The target is the tryptophan synthase alpha chain.

Target sequence: MSRLTELFNRKKERVLNVYCTAGFPEPDSTRPVLRALQAGGADLIELGMPYSDPLADGPVIQASGARALAGGMTIGRLLEQLAGFREEISVPVVLMGYLNPLLQYGFARFCKEAAALGIDGLIVPDIPMFEYEQEYKSIVEGAGLHFIFLVTPETTNDRVRKLDALSSGFLYAVSSSSITGAEKELAPTDDYLLRLKGLYLRNPVLVGFGIRDKASFDAACRHAQGAIIGSAYIQALEKGPDIETATHAFLDSVLGAGSPEGKERPDTALDASR

Starting minibinder: MSESEKYTKFVEKFLEKRIEEFEKKNPGKIKKLEKKLKKVKKKLKKKIDNIFDFYAILAFIVDIFED

The predicted pose of the binder on its target:
């Protein structure tokens, strides 16, 4: 049973997925961020690969990308940083990337190496459903990786069902608010999330828009199995003072770990568990 | 280049590529998508300032050309 399958079997609601960027805020921050997120109570982690890969860009950007590669993140460097990470990280970890850099690395080679390291799945938002089914599905599934698709408010019910059938792990529900030109308000529409709920999908649904604090996390969880938080966490890391402190404070603010209902008791209960 | 500019540049290239592929396979039929393409272009005039807005617009573009 995969780590993602076990997670959603164990936790039916309030699943917290946190997006972080590989090598942010510093080039060597990847592992410390994973540790801090796990320690702070994230249920799963989406780890984004930067798209400043020089092979994905034109000649001018290739020249500047050579300088960035000397000091920046690449797919190869990220996989090196993840060597042995499962000795300390037990929560599910999903990589997010883009098709062209993965093709340049070797798509099958990437999937094999990521799976061998203990990565649980992939999000590649620029692979269309039919192209995935034809060209990449056997490679991804053959490596033992989950593949996660995105849905939007404009995705038809028929297409949602097809995406759900091809997805495993979970399904991303992203907001039409940014597509419709809605402002930066927290605005998961009840109609959108209730429509998805009424389809009785195979995968749990995680909401990925406008989530930044406890109130917005609570709101998302009323109609979905959980939420995905990204920019608010990245902003918290930028402010510091350090990864561990910033992550702990951020996750406390979202989860309400200091809340009387989840009231912190002396560690005797935790010490009694082995 | 800011993260917003990187997102916008990626989406613009992605959209151009999808339009070209569609026109090759479906000569003269791009007009059927005109309303949806205007919607995408309108959104691209706005700032894409977080990863989930970026995800949403990519998924919407894919939906346009696969539905």

Every structure and binding outcome here is a computed prediction, not a measurement.

The first mutant is F52Q+D53K+F60L, all in the binder's third helix. In the starting design, our initial reference, F52 rests against target G208, I228, I229 and G230, D53 has no lasting contact, and F60 touches target E154. Of the two designs, the reference is predicted to bind far better. The mutant has no reliable bound structure, and no single mutation can be blamed.

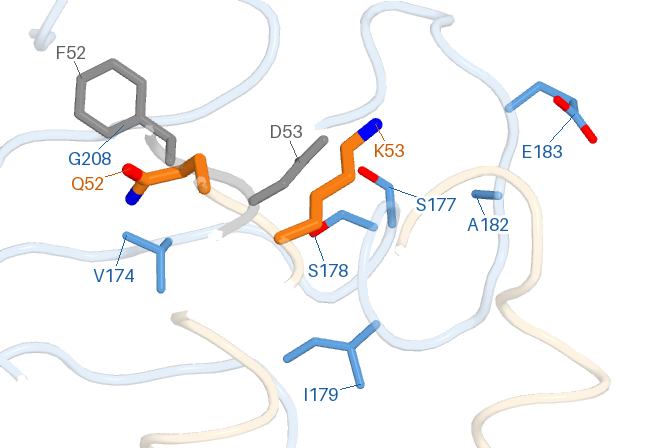
F52Q+D53K overlaid on the reference pose near target V174, I179 and G208, with old side chains gray, new ones orange and target residues blue. Throughout, dashed lines are the polar contacts of just the one model drawn; a bond that most other predictions lack is treated as absent in the text.

K6L+K43W+D63L changes each binder helix. K6 touches target Y51, K43 has no regular partner, and D63 hydrogen-bonds to target T155 and forms a salt bridge with R159. This mutant is predicted to fall far short of the reference and cannot be placed with confidence. Leucine can make neither of D63's polar bonds, a plausible cost, though the other mutations may contribute.

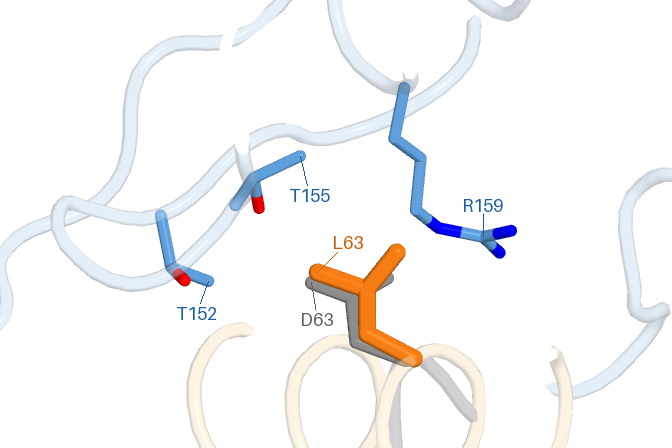
D63L overlaid on the reference pose beside target T152, T155 and R159.

D53N alone turns the binder's aspartate, with no consistent target contact, into a neutral amide. The mutant is expected to engage the target far less tightly than the reference does, and its position is uncertain. Direct contacts don't explain this. Since the side chains are similar in shape, the negative charge may matter.

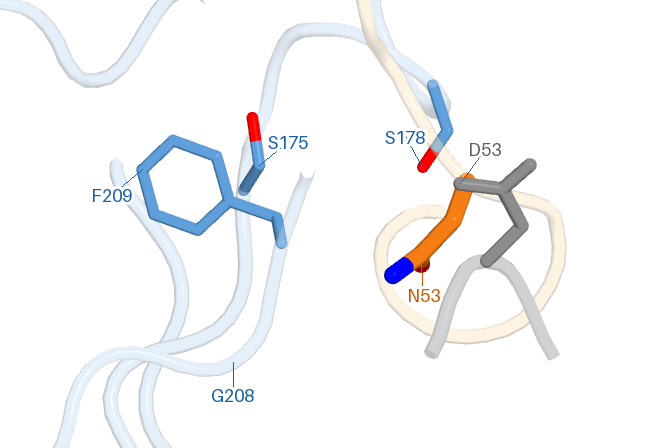
D53N overlaid on the reference pose near target S175, S178, G208 and F209.

V62Y replaces a third-helix valine that sits against target P128. Between this mutant and the reference, the predictions strongly favor the reference. No dependable binding mode emerges, perhaps because tyrosine's large, rigid ring cannot fit beside that target loop.

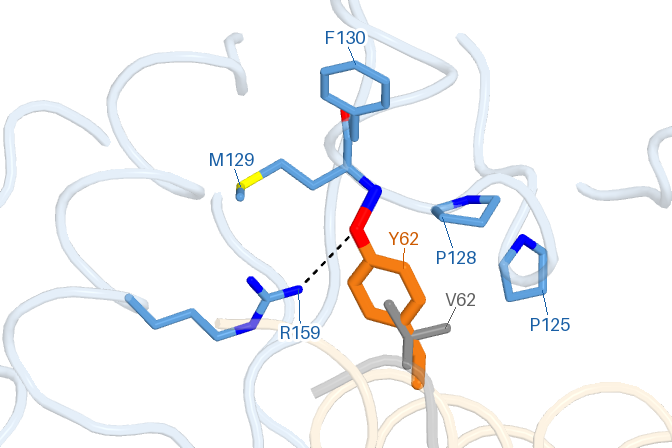
V62Y with target P125, P128, M129, F130 and R159.

Next comes K6R+K46R+E66L. Binder K6 touches target Y51, while K46, in a loop, has no stable contact. E66, late in the third helix, lies against target P128, hydrogen-bonds to the backbone of M129 and F130, and pairs with R159. The mutant is modelled to underperform the reference by a wide margin, with no convincing placement. Both arginines preserve charge, so losing the glutamate is the likeliest cause, though it is not tested alone.

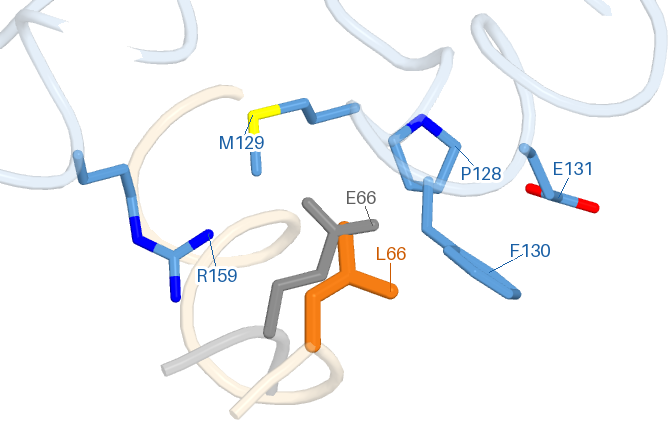
E66L beside target P128, M129, F130 and R159.

I57V+F60H+E66W changes that glutamate again, along with binder F60, which touches target E154, and I57, which has no persistent contact. Predicted binding is weaker than the reference's, and the bound arrangement is unresolved. Tryptophan cannot reproduce E66's salt bridge or accept its backbone hydrogen bonds, which may explain part of the loss.

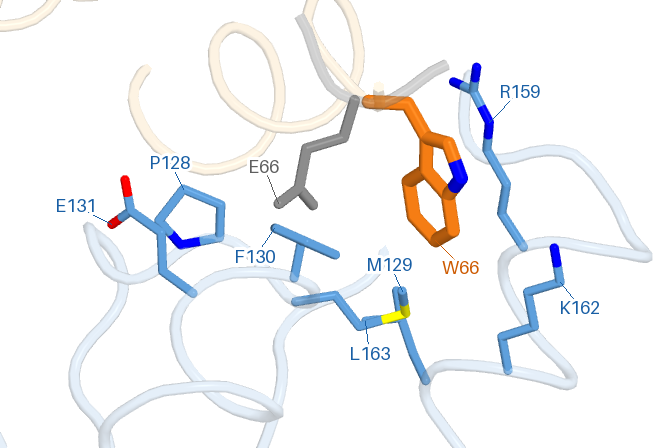
E66W among target P128, M129, F130, R159 and K162.

F52H puts histidine near the start of the third helix, where phenylalanine meets target G208 and I228 through G230. Of the two designs, the mutant is by far the better predicted binder, and it becomes the reference. H52 still touches target G208 and I228, and adds hydrogen bonds to Y172 and the G208 backbone. The pocket seems to suit a compact ring that can also satisfy its polar groups. Elsewhere, binder K43 and D53 gain hydrogen bonds to target S178 and S176 respectively, while binder R18 loses one to target D126.

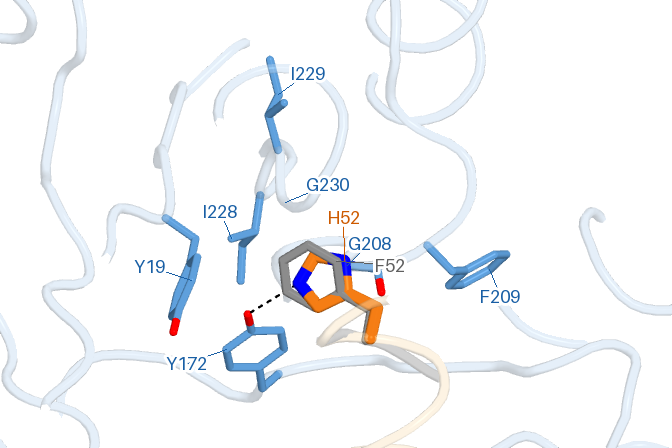
F52H among target Y172, G208, F209 and I228.

With H52 in place, D53E+F60L+V62L alters three third-helix residues. Binder D53 now bonds to target S176, F60 touches target E154 and I179, and V62 meets target P128. The mutant is predicted to outperform the reference and takes its place, carrying all three mutations forward. E53 keeps the negative charge but only grazes target S175 through S177, L60 retains target E154, and L62 spreads across target D126, I127 and P128. Leucine's longer reach at 62 may improve packing without tyrosine's bulk, but the gain belongs to the trio.

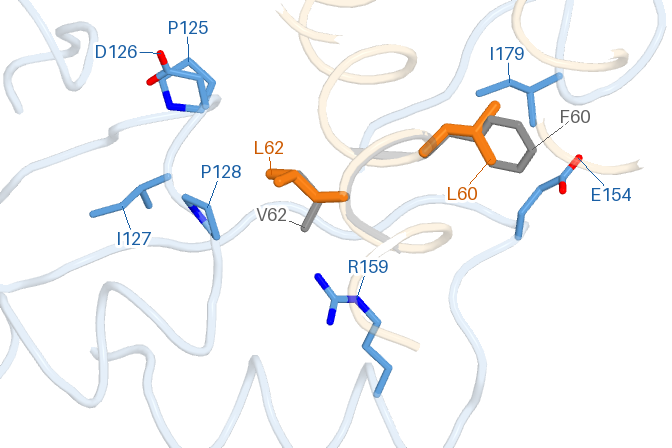
V62L+F60L with target D126, I127, P128, E154 and I179.

N50D+Y55L+D67Q changes the third helix and its flanking loops. Binder N50 touches target S231, and D67 hydrogen-bonds to target T156 and touches R159. Y55 sits among target M96, P125, L150, Y172 and V174, bonding to E46. The mutant is expected to bind about as tightly as the reference, which stays. D50 hydrogen-bonds to target S231, L55 keeps target M96, P125 and L150, and Q67 has no settled partner. The changes could be individually neutral or could offset one another.

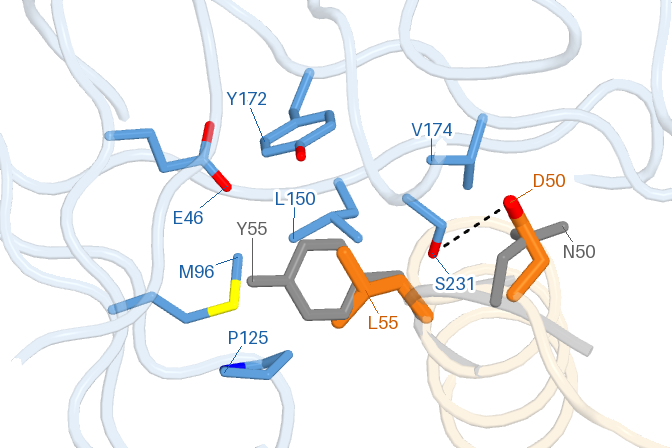
Y55L+N50D with target E46, M96, P125, L150 and S231.

Y55A trims the binder's tyrosine to a methyl group in that largely hydrophobic pocket around target M96 and L150. The better predicted binder of the pair is the reference. A55 reaches only target P125, and binder H52 loses its bond to the target G208 backbone. Alanine probably leaves too much of the pocket empty.

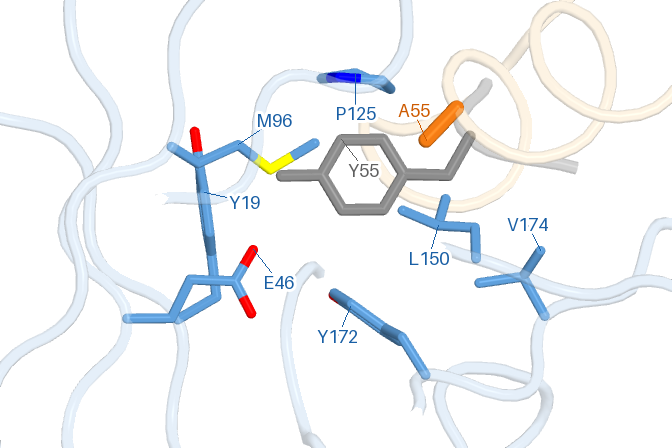
Y55A among target E46, M96, P125, L150, Y172 and V174.

D67Q on its own neutralizes the binder's last side chain, which contacts target T156 and R159. In the prediction it performs like the reference, so it is not kept. This time Q67 holds both partners and hydrogen-bonds to the target backbone at E154 and T156. Extra bonds at a chain end may be worth little, and the side-chain charge appears dispensable.

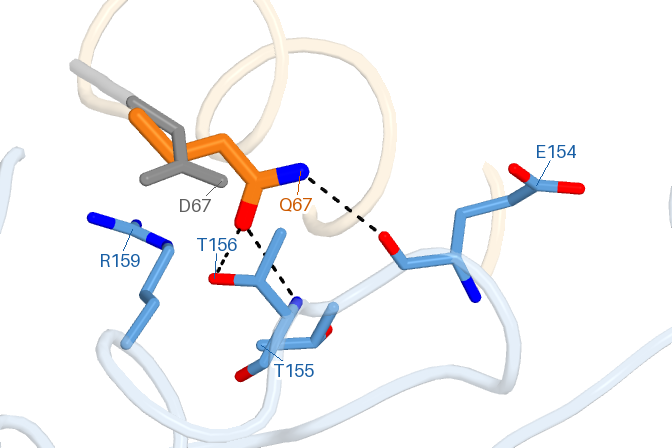
D67Q beside target E154, T155, T156 and R159.

K43L replaces a second-helix lysine that leans on target I179. Modelled binding is about as tight as before, and the reference stands. L43 only brushes I179, while the binder's first helix picks up contacts with target I61 and Q62. The lysine's contact seems to be minor, or else compensated.

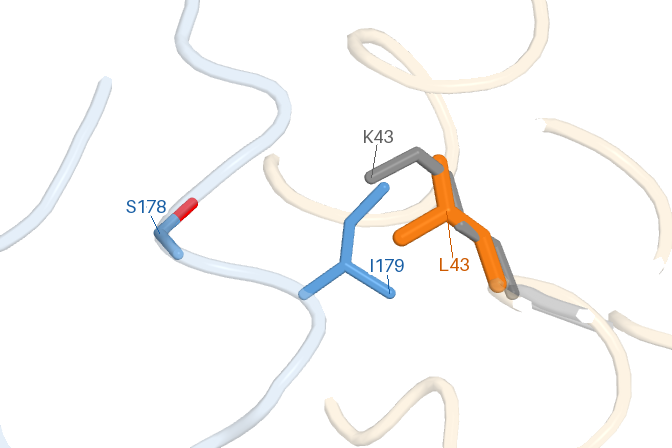
K43L next to target S178 and I179.

H52W+E66W+D67Y introduces three large aromatics. Binder H52 bonds to target Y172 and G208, E66 to target M129, F130 and R159, and D67 to target T156. Of the two designs, the reference is the far stronger predicted binder, and the mutant finds no trustworthy fit. Crowding at 52 and loss of the acid at 66 are both plausible causes, but cannot be separated from each other or from D67Y.

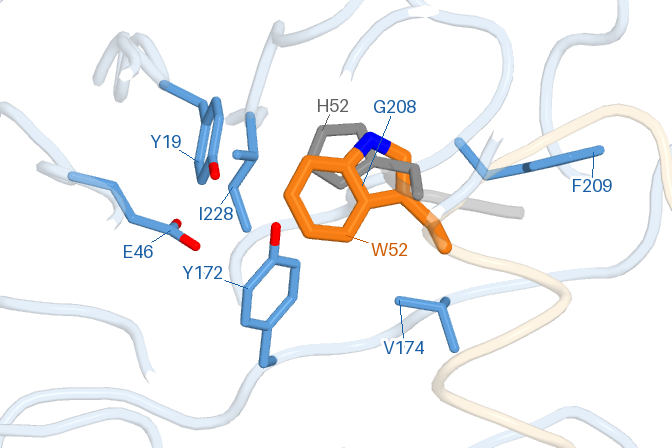
H52W among target Y19, Y172, G208, F209 and I228.

N50D alone adds a negative charge just before the third helix, where the asparagine touches target S231. Its computed performance matches the reference, which is retained. D50 hydrogen-bonds to S231 and other contacts are unchanged. The new bond may only repay the cost of drawing a charged group away from water.

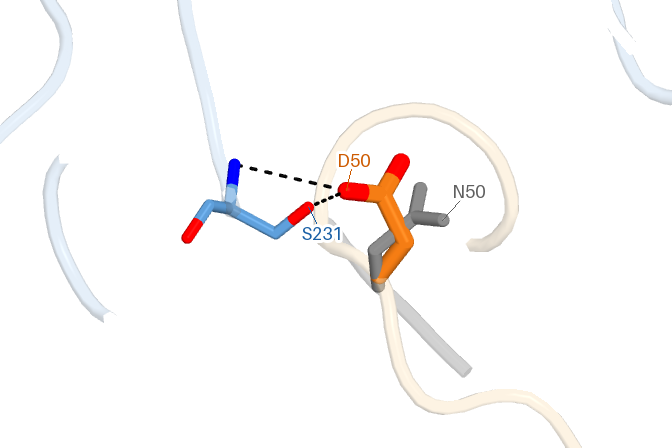
N50D beside target S231.

Y55L by itself swaps the tyrosine that fills the target's M96 pocket and bonds to its E46. The mutant is predicted to hold the target about as tightly as the reference does, and is not adopted. L55 loses the E46 bond but touches target M96, P125, L150 and Y172, while the backbone of binder I51 gains a bond to target S231. Set beside Y55A, this suggests that hydrophobic filling matters more than the hydroxyl.

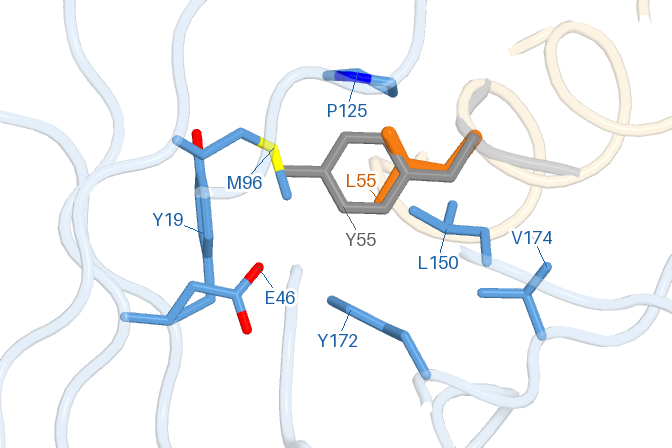
Y55L among target E46, M96, P125, L150 and Y172.

I51L+L60N+D63W runs along the third helix. Binder I51 touches target Y19, L60 touches target E154, and D63 bonds to target T155 and R159. Here the predictions prefer the reference by a large margin. The binder shifts: L51 keeps target Y19 and N60 hydrogen-bonds to target T152 and E154, but W63 merely lies against target R159. Losing D63's salt bridge and hydrogen bond would fit the earlier mutant containing D63L, although neither isolates that position.

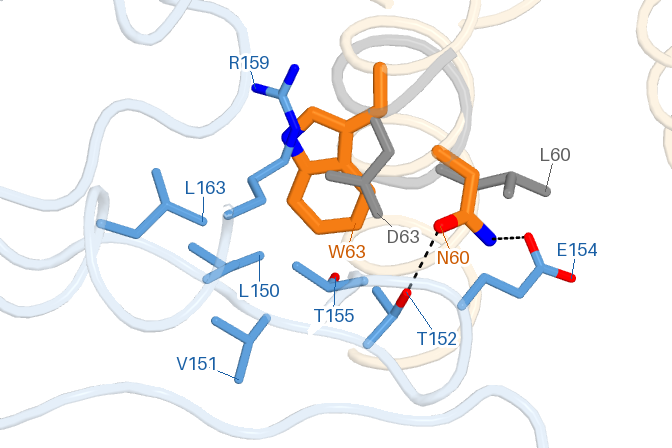
D63W+L60N with target T152, E154, T155 and R159.

K17R+Y55I+A56M changes binder K17, which skims target N100 from the first helix, the pocket-filling Y55, and A56, which nestles against target V174, S175 and S176. The mutant is predicted to perform far below the reference. R17 has no lasting contact, I55 keeps the tyrosine's packing partners without the bond to target E46, and M56 touches target T152, V174 and S176. Methionine may crowd a tight spot, or isoleucine's branching may suit the helix poorly, but the contacts don't settle it.

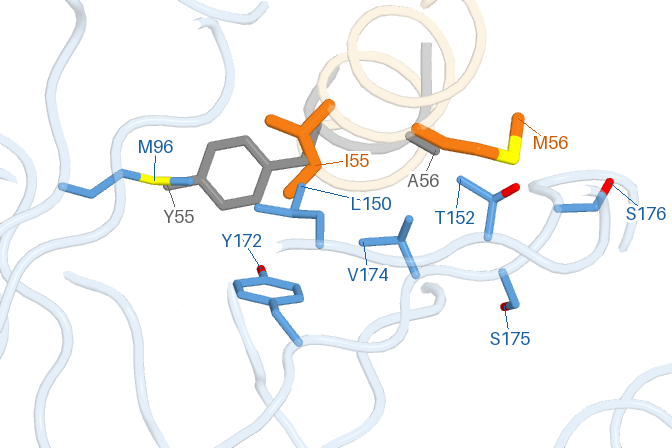
Y55I+A56M with target M96, L150, T152, Y172, V174 and S176.

The best design overall is F52H+D53E+F60L+V62L. It is predicted to bind far better than the start, with a confidently modelled interface.

Final sequence: MSESEKYTKFVEKFLEKRIEEFEKKNPGKIKKLEKKLKKVKKKLKKKIDNIHEFYAILALILDIFED

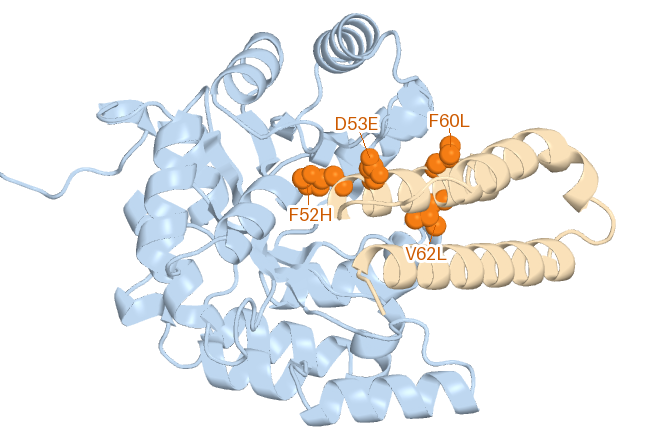
The final complex, with the target pale blue, the binder pale orange and the side chains of F52H+D53E+F60L+V62L as orange spheres.

The predictions favor a binder whose third helix carries most of the interface. At binder position 52 they favor histidine, which both packs and hydrogen-bonds against target Y172 and G208, the only gain traced to a single mutation. Position 55 wants a substantial hydrophobic side chain near target M96, P125 and L150: tyrosine or leucine serves, while alanine falls short. Leucines at 60 and 62, facing target E154 and the D126 to P128 loop, are favored as a group with glutamate at 53.

Acids appear to matter too. Binder D63 and E66 both pair with target R159 while hydrogen-bonding to nearby loops, and every mutant replacing either is predicted to bind worse, though always alongside other mutations. Position 53 seems to need its negative charge despite little direct contact. Positions 43, 50 and 67 tolerate K43L, N50D and D67Q without benefit. The predictions argue against removing the acids at 53, 63 and 66, against tyrosine at 62 and, more tentatively, against tryptophan at 52 or the pairing of isoleucine at 55 with methionine at 56.